Biochemist: The target is bacterial acireductone dioxygenase.

Its sequence is: MATLTLLDRSTPPLTTAPDITAYLQGIGLDYQQWQPSQPLGDSATSDEVLAAYGAEIETLKAAGGYVTADVIDIQPDTPNLDAMLAKFDKEHWHDEDEVRFTLAGHGIFYINPTTSPVVKVDVAAGDLLVVPRGTLHWFELADDRRIRAIRLFQDPGGWTPHYTNSGTEQQY

The starting minibinder is: RVLSLDEEDEFYVFWAHFEYEGELYPFWAYYDKATGEVFSVGEYDNYDELAERARELVEEEINQ

A model of the two together, with the target as the first chain:
């Protein structure tokens, strides 16, 4: 279950899908919860995973122009993990939308909408998050240091991070 | 092609995308400077072939 926290405020976290969806929609982000079309075991292959979410993936492709989907798997023993994660743990934006669906484990997205507080979104299995192009954000793993996720891409060339060099991420 | 290549002390961290057998692969990976090893977190049936192709692309980029 995802959790949304407004940083720099004492407001309690949002912990329900409708509340999270409504807040994120208000700052331009899309959040959804997906269910697989058939049960997936812990050993499900990437092909089985993509098939089980095929209807949802095709809906996003048709609406948003996403052309490629893949599956990534990060575990605590992933070689050189800290160096690879350092590409995304500083405030940046992309030329294309960032679409991530969490299959297992956890991820932490930080969104800086610039006109309101930084939003921390903790995602877990079943959570889809769309970060629109141009949105200032960064990403960290949670304490378990693992995430398995489906990624969707509009243009393979749009994945280059553009760093703001604001230092904002260092405050949190 | 290699879209981003960041040099660290012992490796490069890179993004690449390339076509292989009619499919496009967005590769998030590292390249070990000492061994030439490429490692990606992507789940691909043809992983070894893709890693070798990515290694060739990174080495081509480095030698420019």
């Amino acid at each position: 279950m995802a959790t949304l926290t407004l940083l720099d405020r004492s407001t309690p976290p949002l912990t329900t899908a409708p509340d999270i969806t409504a807040y994120l929609q208000g700052i331009g982000l899309d959040y959804q919860q997906w269910q697989p079309s058939q049960p997936l075991g812990d050993s499900a292959t990437s092909d089985e995973v993509l098939a089980a979410y095929g209807a949802e993936i095709e809906t996003l492709k048709a609406a948003g122009g996403y052309v490629t989907a893949d599956v990534i798997d990060i575990q605590p023993d992933t070689p050189n993990l800290d160096a690879m994660l350092a590409k995304f743990d500083k405030e940046h934006w992309h030329d294309e939308d960032e679409v991530r669906f969490t299959l297992a484990g956890h991820g932490i997205f930080y969104i800086n909408p610039t006109t309101s507080p930084v939003v921390k979104v903790d995602v877990a299995a079943g959570d889809l998050l769309v970060v629109p192009r141009g949105t200032l954000h960064w990403f960290e793993l949670a304490d378990d240091r693992r995430i398995r996720a489906i990624r969707l891409f509009q243009d393979p060339g749009g994945w280059t991070p553009h760093y703001t060099n604001s230092g904002t991420e260092q405050q949190y | 092609r290699v879209l981003s290549l960041d040099e660290e002390d012992e490796f490069y961290v890179f993004w690449a995308h390339f076509e292989y057998e009619g499919e496009l692969y967005p590769f998030w990976a590292y390249y070990d400077k000492a061994t030439g090893e490429v490692f990606s977190v992507g789940e691909y049936d043809n992983y070894d072939e893709l890693a070798e192709r990515a290694r060739e692309l990174v080495e081509e980029e480095i030698n420019q």

Every structure and every shift in binding discussed here is a prediction, with no measurement behind it.

What does F27M+A29G do in the binder?

Structural biologist: It is predicted to strengthen binding, and this design becomes the incumbent. Both positions lie on the third strand. Residue 27 has no lasting target contact before or after, and residue 29 only grazes the target's M84. Elsewhere, binder E8 and V41 gain contacts with target A83 and M84, respectively. The effect may be indirect, and neither change can be credited alone.

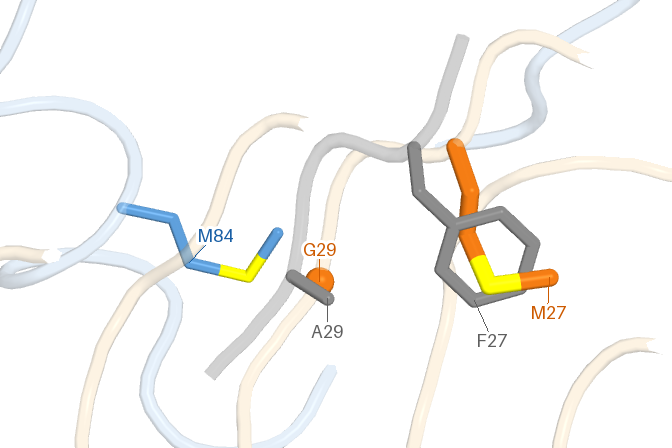
F27M+A29G near target M84, with old side chains gray, new ones orange and target residues blue. In every panel, a dashed line is a polar contact in that particular model; the text goes by what most predictions agree on, which may be fewer bonds.

Biochemist: What about L3G, on the first strand?

Structural biologist: Predicted affinity stays about level, so the incumbent stands. Leucine rests against the target's G157, whereas glycine makes a backbone hydrogen bond to its T160. New contacts may offset the missing side chain.

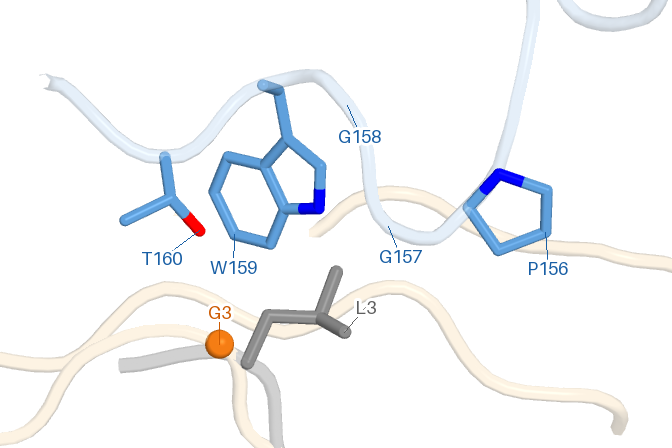
L3G beside the target stretch from P156 to T160.

Biochemist: And V41I, in a loop?

Structural biologist: That is predicted to weaken binding and is dropped. Isoleucine keeps valine's packing against target I72, I74 and M84, and its backbone hydrogen bond with D73. However, binder W28 loses target I74 while gaining K87, and binder V13 loses target M84. The extra methyl group may unsettle the surrounding packing.

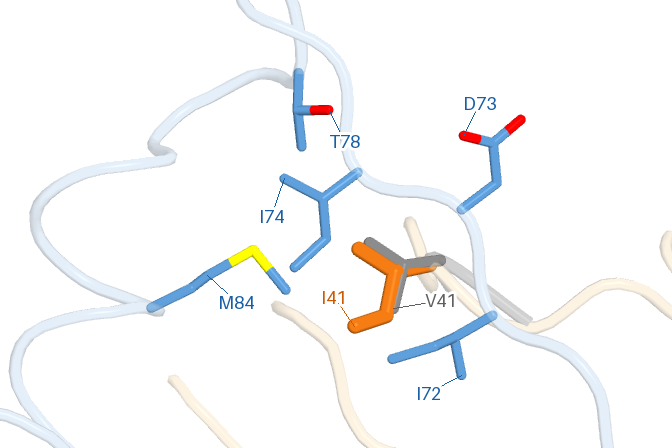
V41I among target I72, D73, I74 and M84.

Biochemist: How does F11W fare on the second strand?

Structural biologist: Predicted affinity decreases, so phenylalanine stays. Either ring lies against target N80 and A83, but with tryptophan, binder E8 and V13 both lose target A83, and V13 also loses M84. Perhaps the larger ring holds its neighbours off that helix.

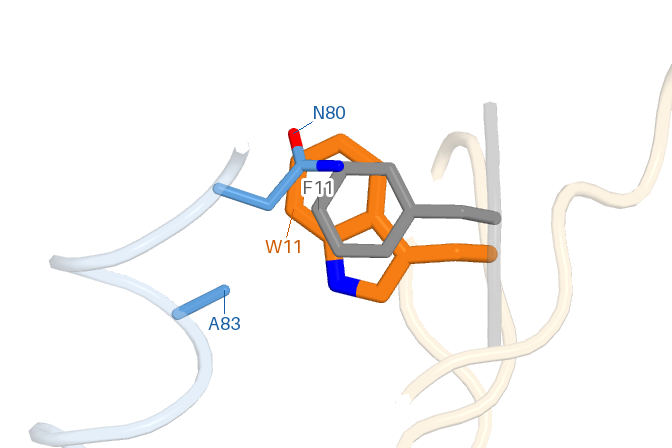
F11W beside target N80 and A83.

Biochemist: What happens with L24R+V41I?

Structural biologist: The pair is predicted to be harmful and is set aside. In the incumbent, L24 on the third strand just brushes target T68 and P156. This design cannot be placed reliably on the target, so there are no new contacts to interpret. V41I is already unfavorable alone, leaving arginine's share unclear.

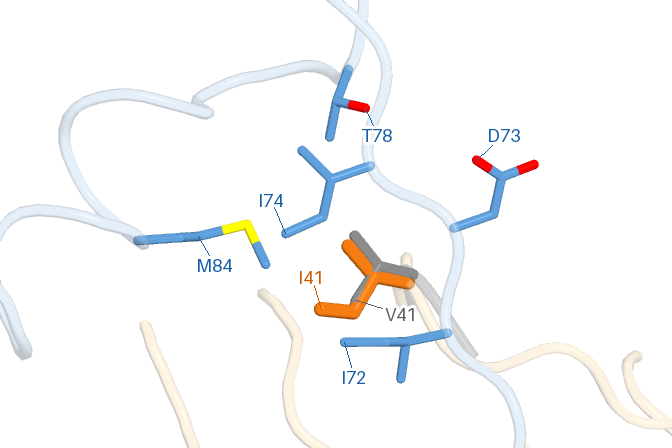
The V41I site of L24R+V41I, with target I72, D73, I74 and M84.

Biochemist: What does L3H do?

Structural biologist: It is predicted to be harmless, without displacing the incumbent. Histidine keeps the contact with target G157 and adds P156, whose backbone also gains a hydrogen bond from binder W15. These additions bring no evident advantage.

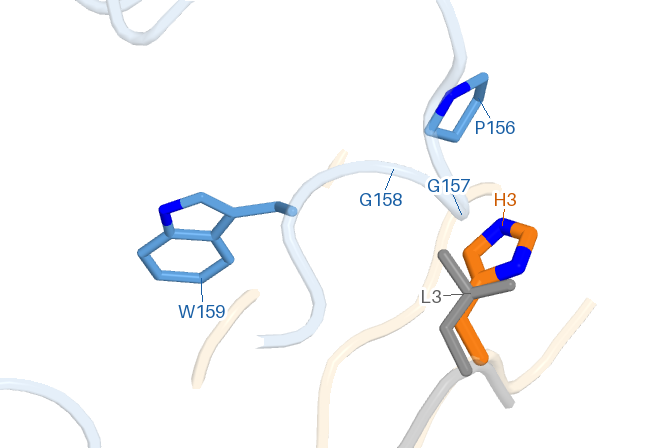
L3H alongside target P156, G157 and W159.

Biochemist: And L3F+W28A?

Structural biologist: Together they are predicted to destabilize the complex, and neither is kept. Phenylalanine reaches target P156 as well as G157. On the third strand, tryptophan fits against target I74, M84 and F88, while alanine scarcely reaches M84. Losing that hydrophobic packing is a plausible cost, though this design does not separate the changes.

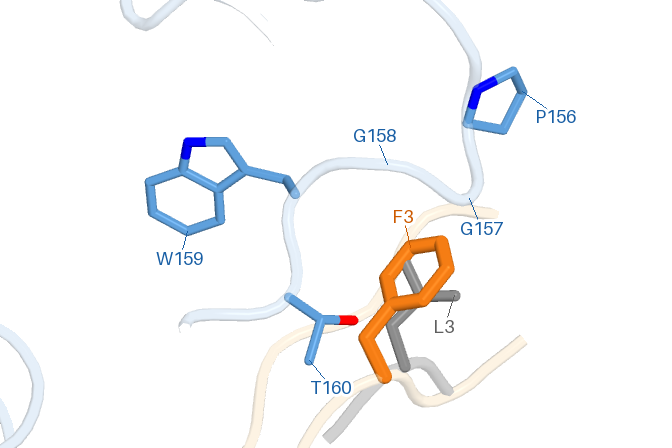
The L3F site of L3F+W28A, with target P156 through T160.

Biochemist: How about Y30Q+F39P?

Structural biologist: Binding is predicted to weaken, so the incumbent remains. Glutamine retains tyrosine's packing against target P79 and N80, hydrogen-bonds to both and reaches M84. Proline, on the fourth strand, gives up phenylalanine's contacts with target T78 and P79. It also lacks the backbone NH used in strand pairing. Those losses may outweigh the new bonds, but either change could be responsible.

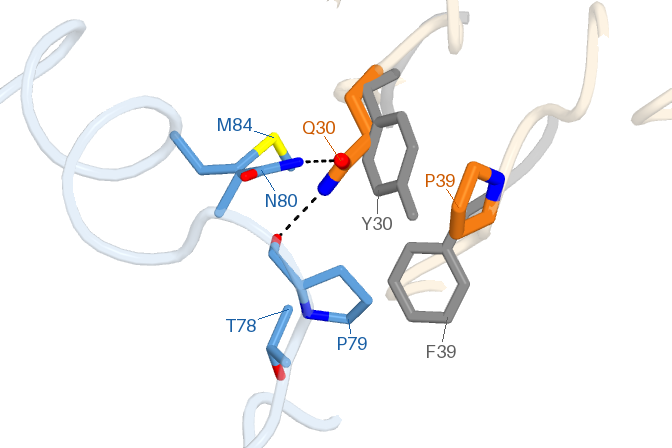
Y30Q+F39P near target T78, P79, N80 and M84.

Biochemist: What comes of H17Y, on the second strand?

Structural biologist: Predicted binding hardly moves, and histidine stays. Tyrosine still lies against target P156 but loses histidine's hydrogen bond to that residue's backbone, suggesting that the bond is dispensable or compensated elsewhere.

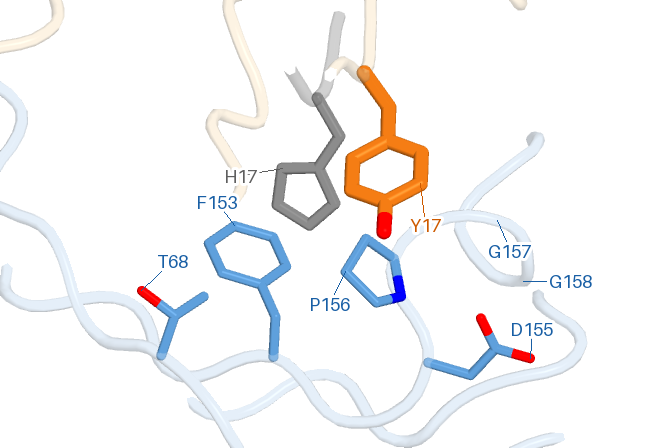
H17Y with target T68, F153, P156 and G157.

Biochemist: And L24I+V41I?

Structural biologist: Predicted affinity falls, and the pair is discarded. Residue 24 now only skims target T68. Residue 41 keeps target I72, I74 and the D73 backbone bond but loses M84. Binder W28 also parts from target I74, as with V41I alone, so the same disturbance may be at work.

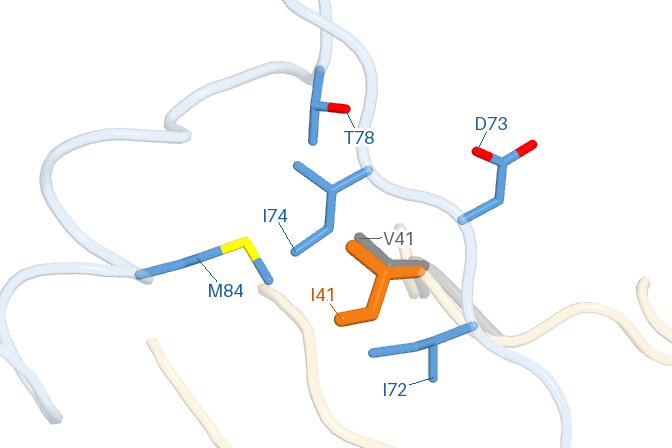
The V41I site of L24I+V41I, with target I72, D73, I74 and M84.

Biochemist: What about Y30M, on the third strand?

Structural biologist: It is predicted to be neutral and is not adopted. Methionine covers target P79 and N80 as tyrosine does and adds M84, while binder V13 loses target A83 and M84. An aromatic ring appears optional here.

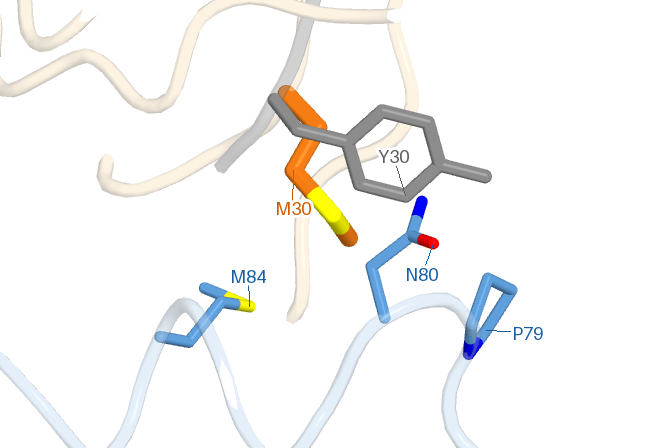
Y30M beside target P79, N80 and M84.

Biochemist: How does W28F compare with the incumbent?

Structural biologist: Predicted affinity is much the same, so tryptophan remains. Phenylalanine keeps target M84 and F88 and trades I74 for K87. A smaller aromatic ring seems sufficient for this hydrophobic patch.

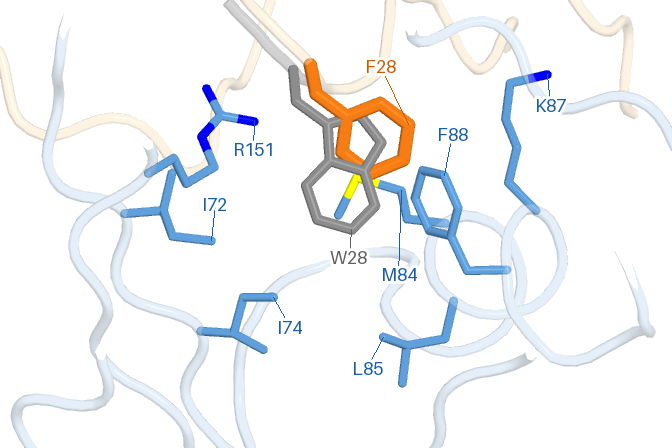
W28F among target I74, M84, K87 and F88.

Biochemist: And W28E?

Structural biologist: That change is predicted to be harmful and is left behind. Glutamate forms a salt bridge with target R151 but gives up the packing against I74, M84 and F88. Since phenylalanine is tolerated, the likely need is a sizeable nonpolar surface, which a charge pair does not replace.

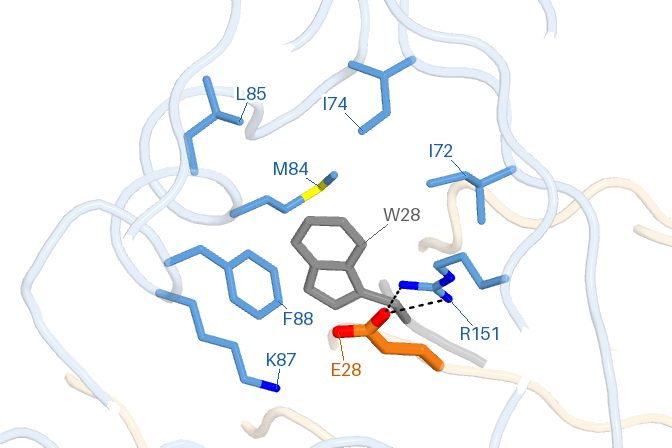
W28E among target I74, M84, F88 and R151.

Biochemist: What does L3Y+F11Q do?

Structural biologist: It is predicted to destabilize the complex, so the incumbent holds. Tyrosine adds target P156 to the G157 contact. Glutamine hydrogen-bonds to target N80 in place of phenylalanine's packing against N80 and A83, and binder E8 and V13 lose contact with A83 too. Poorer packing along that helix could explain the result, though neither change is tested alone.

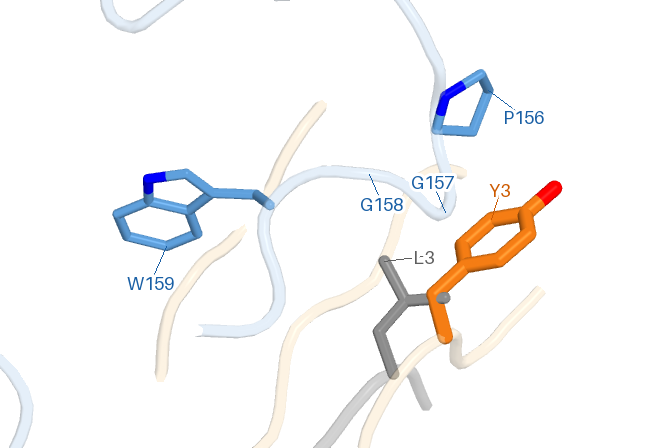
The L3Y site of L3Y+F11Q, with target P156 through W159.

Biochemist: What about W15M, on the second strand?

Structural biologist: Predicted affinity increases greatly, making this the new incumbent. In the previous one, tryptophan contacts only target W159, whereas methionine fits against K87, F88, W159 and P161. Binder W28 also gains target L85 and a hydrogen bond to the M84 backbone. A slim, flexible side chain may settle here better than a rigid double ring. Tryptophan has the same partners as methionine in the starting design, so fit probably matters more than reach.

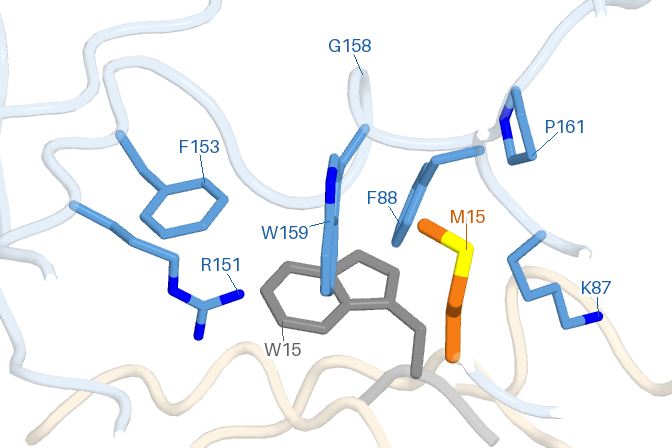
W15M among target K87, F88, W159 and P161.

Biochemist: How does V41L fare on that background?

Structural biologist: It is predicted to leave binding about unchanged, and valine stays. Leucine preserves the backbone bond with target D73 and the packing against I74, exchanging I72 for M84. Leucine and isoleucine are the same size, so isoleucine's penalty may reflect shape, although the backgrounds differ.

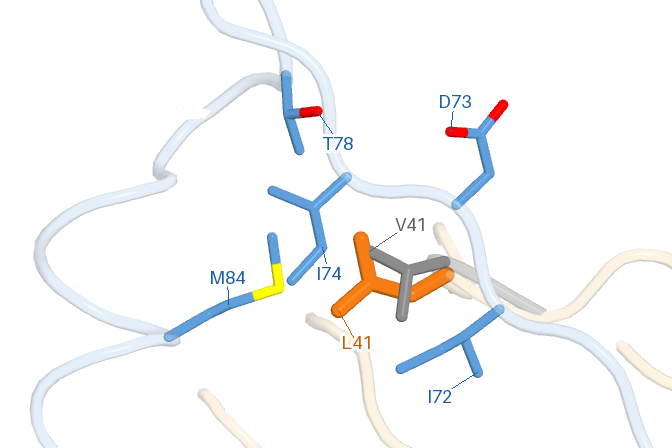
V41L among target I72, D73, I74 and M84.

Biochemist: And G29Y?

Structural biologist: It is predicted to weaken binding severely and is rejected. Glycine makes only glancing contact with target M84, and with tyrosine no dependable bound arrangement emerges. There may be no room for a bulky ring, either within the binder or at the interface, but no contacts are available to confirm that.

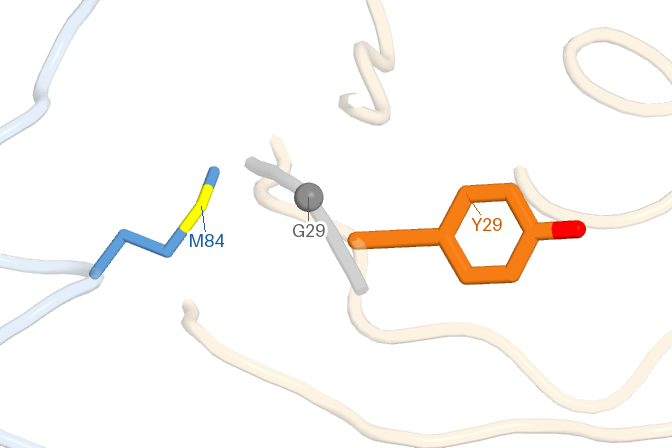
G29Y with target M84.

Biochemist: What does R1S do, on the first strand?

Structural biologist: It is predicted to be helpful, and this design becomes the incumbent. Arginine only brushes target G157, and serine has no persistent target contact, so the contacts do not explain the gain.

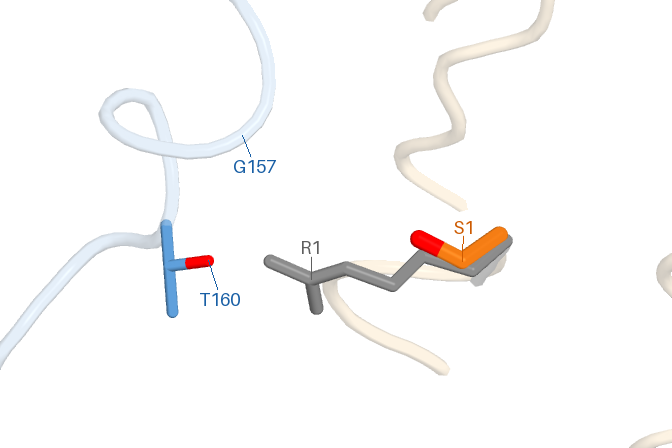
R1S with target G157 and T160.

Biochemist: Which design is best overall?

Structural biologist: The one carrying R1S+W15M+F27M+A29G. It is predicted to bind far more strongly than the start, and its interface is modelled with confidence.

Its sequence is: SVLSLDEEDEFYVFMAHFEYEGELYPMWGYYDKATGEVFSVGEYDNYDELAERARELVEEEINQ

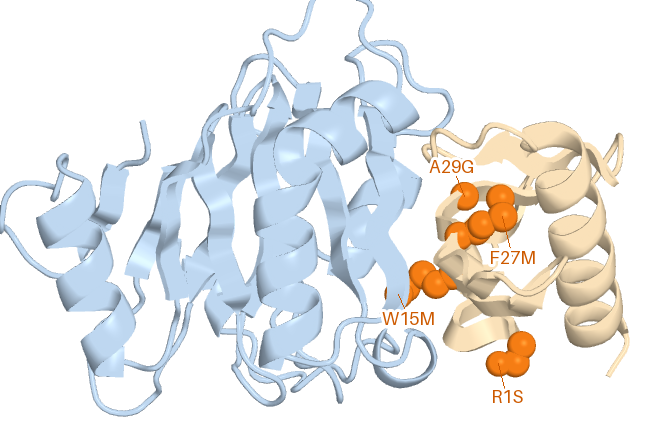
The whole final complex, with the target pale blue, the binder pale orange and side chains that differ from the start as orange spheres.

Biochemist: So what does this target want from a binder?

Structural biologist: The predictions favor strands that lay a nonpolar face across the target's A83 to F88 helix and the nearby I74 and W159. At its centre, they favor flexible methionine at binder position 15 and an aromatic ring, tryptophan or phenylalanine, at 28. Binder F11 and V13 cover the area around target A83, while F39 and either tyrosine or methionine at binder position 30 cover the target loop around P79.

Binder V41 and E43 pair through their backbones with target D73 and V71, with valine or leucine suiting position 41. Salt bridges join binder D6 to target K87 and binder E43 to target R148, though no change tests them directly. Binder positions 3 and 17 tolerate the single changes tried. Serine is preferred to arginine at 1, and M27 with G29 is favored as a pair.

In the binder, the predictions argue against tryptophan at 11 or 15, isoleucine at 41, glutamate at 28 and especially tyrosine at 29. Alanine at 28, glutamine at 11 and proline at 39 are suspect, but appear only in paired changes. Overall, they favor keeping well-fitted hydrophobic packing over trading it for an extra hydrogen bond or salt bridge.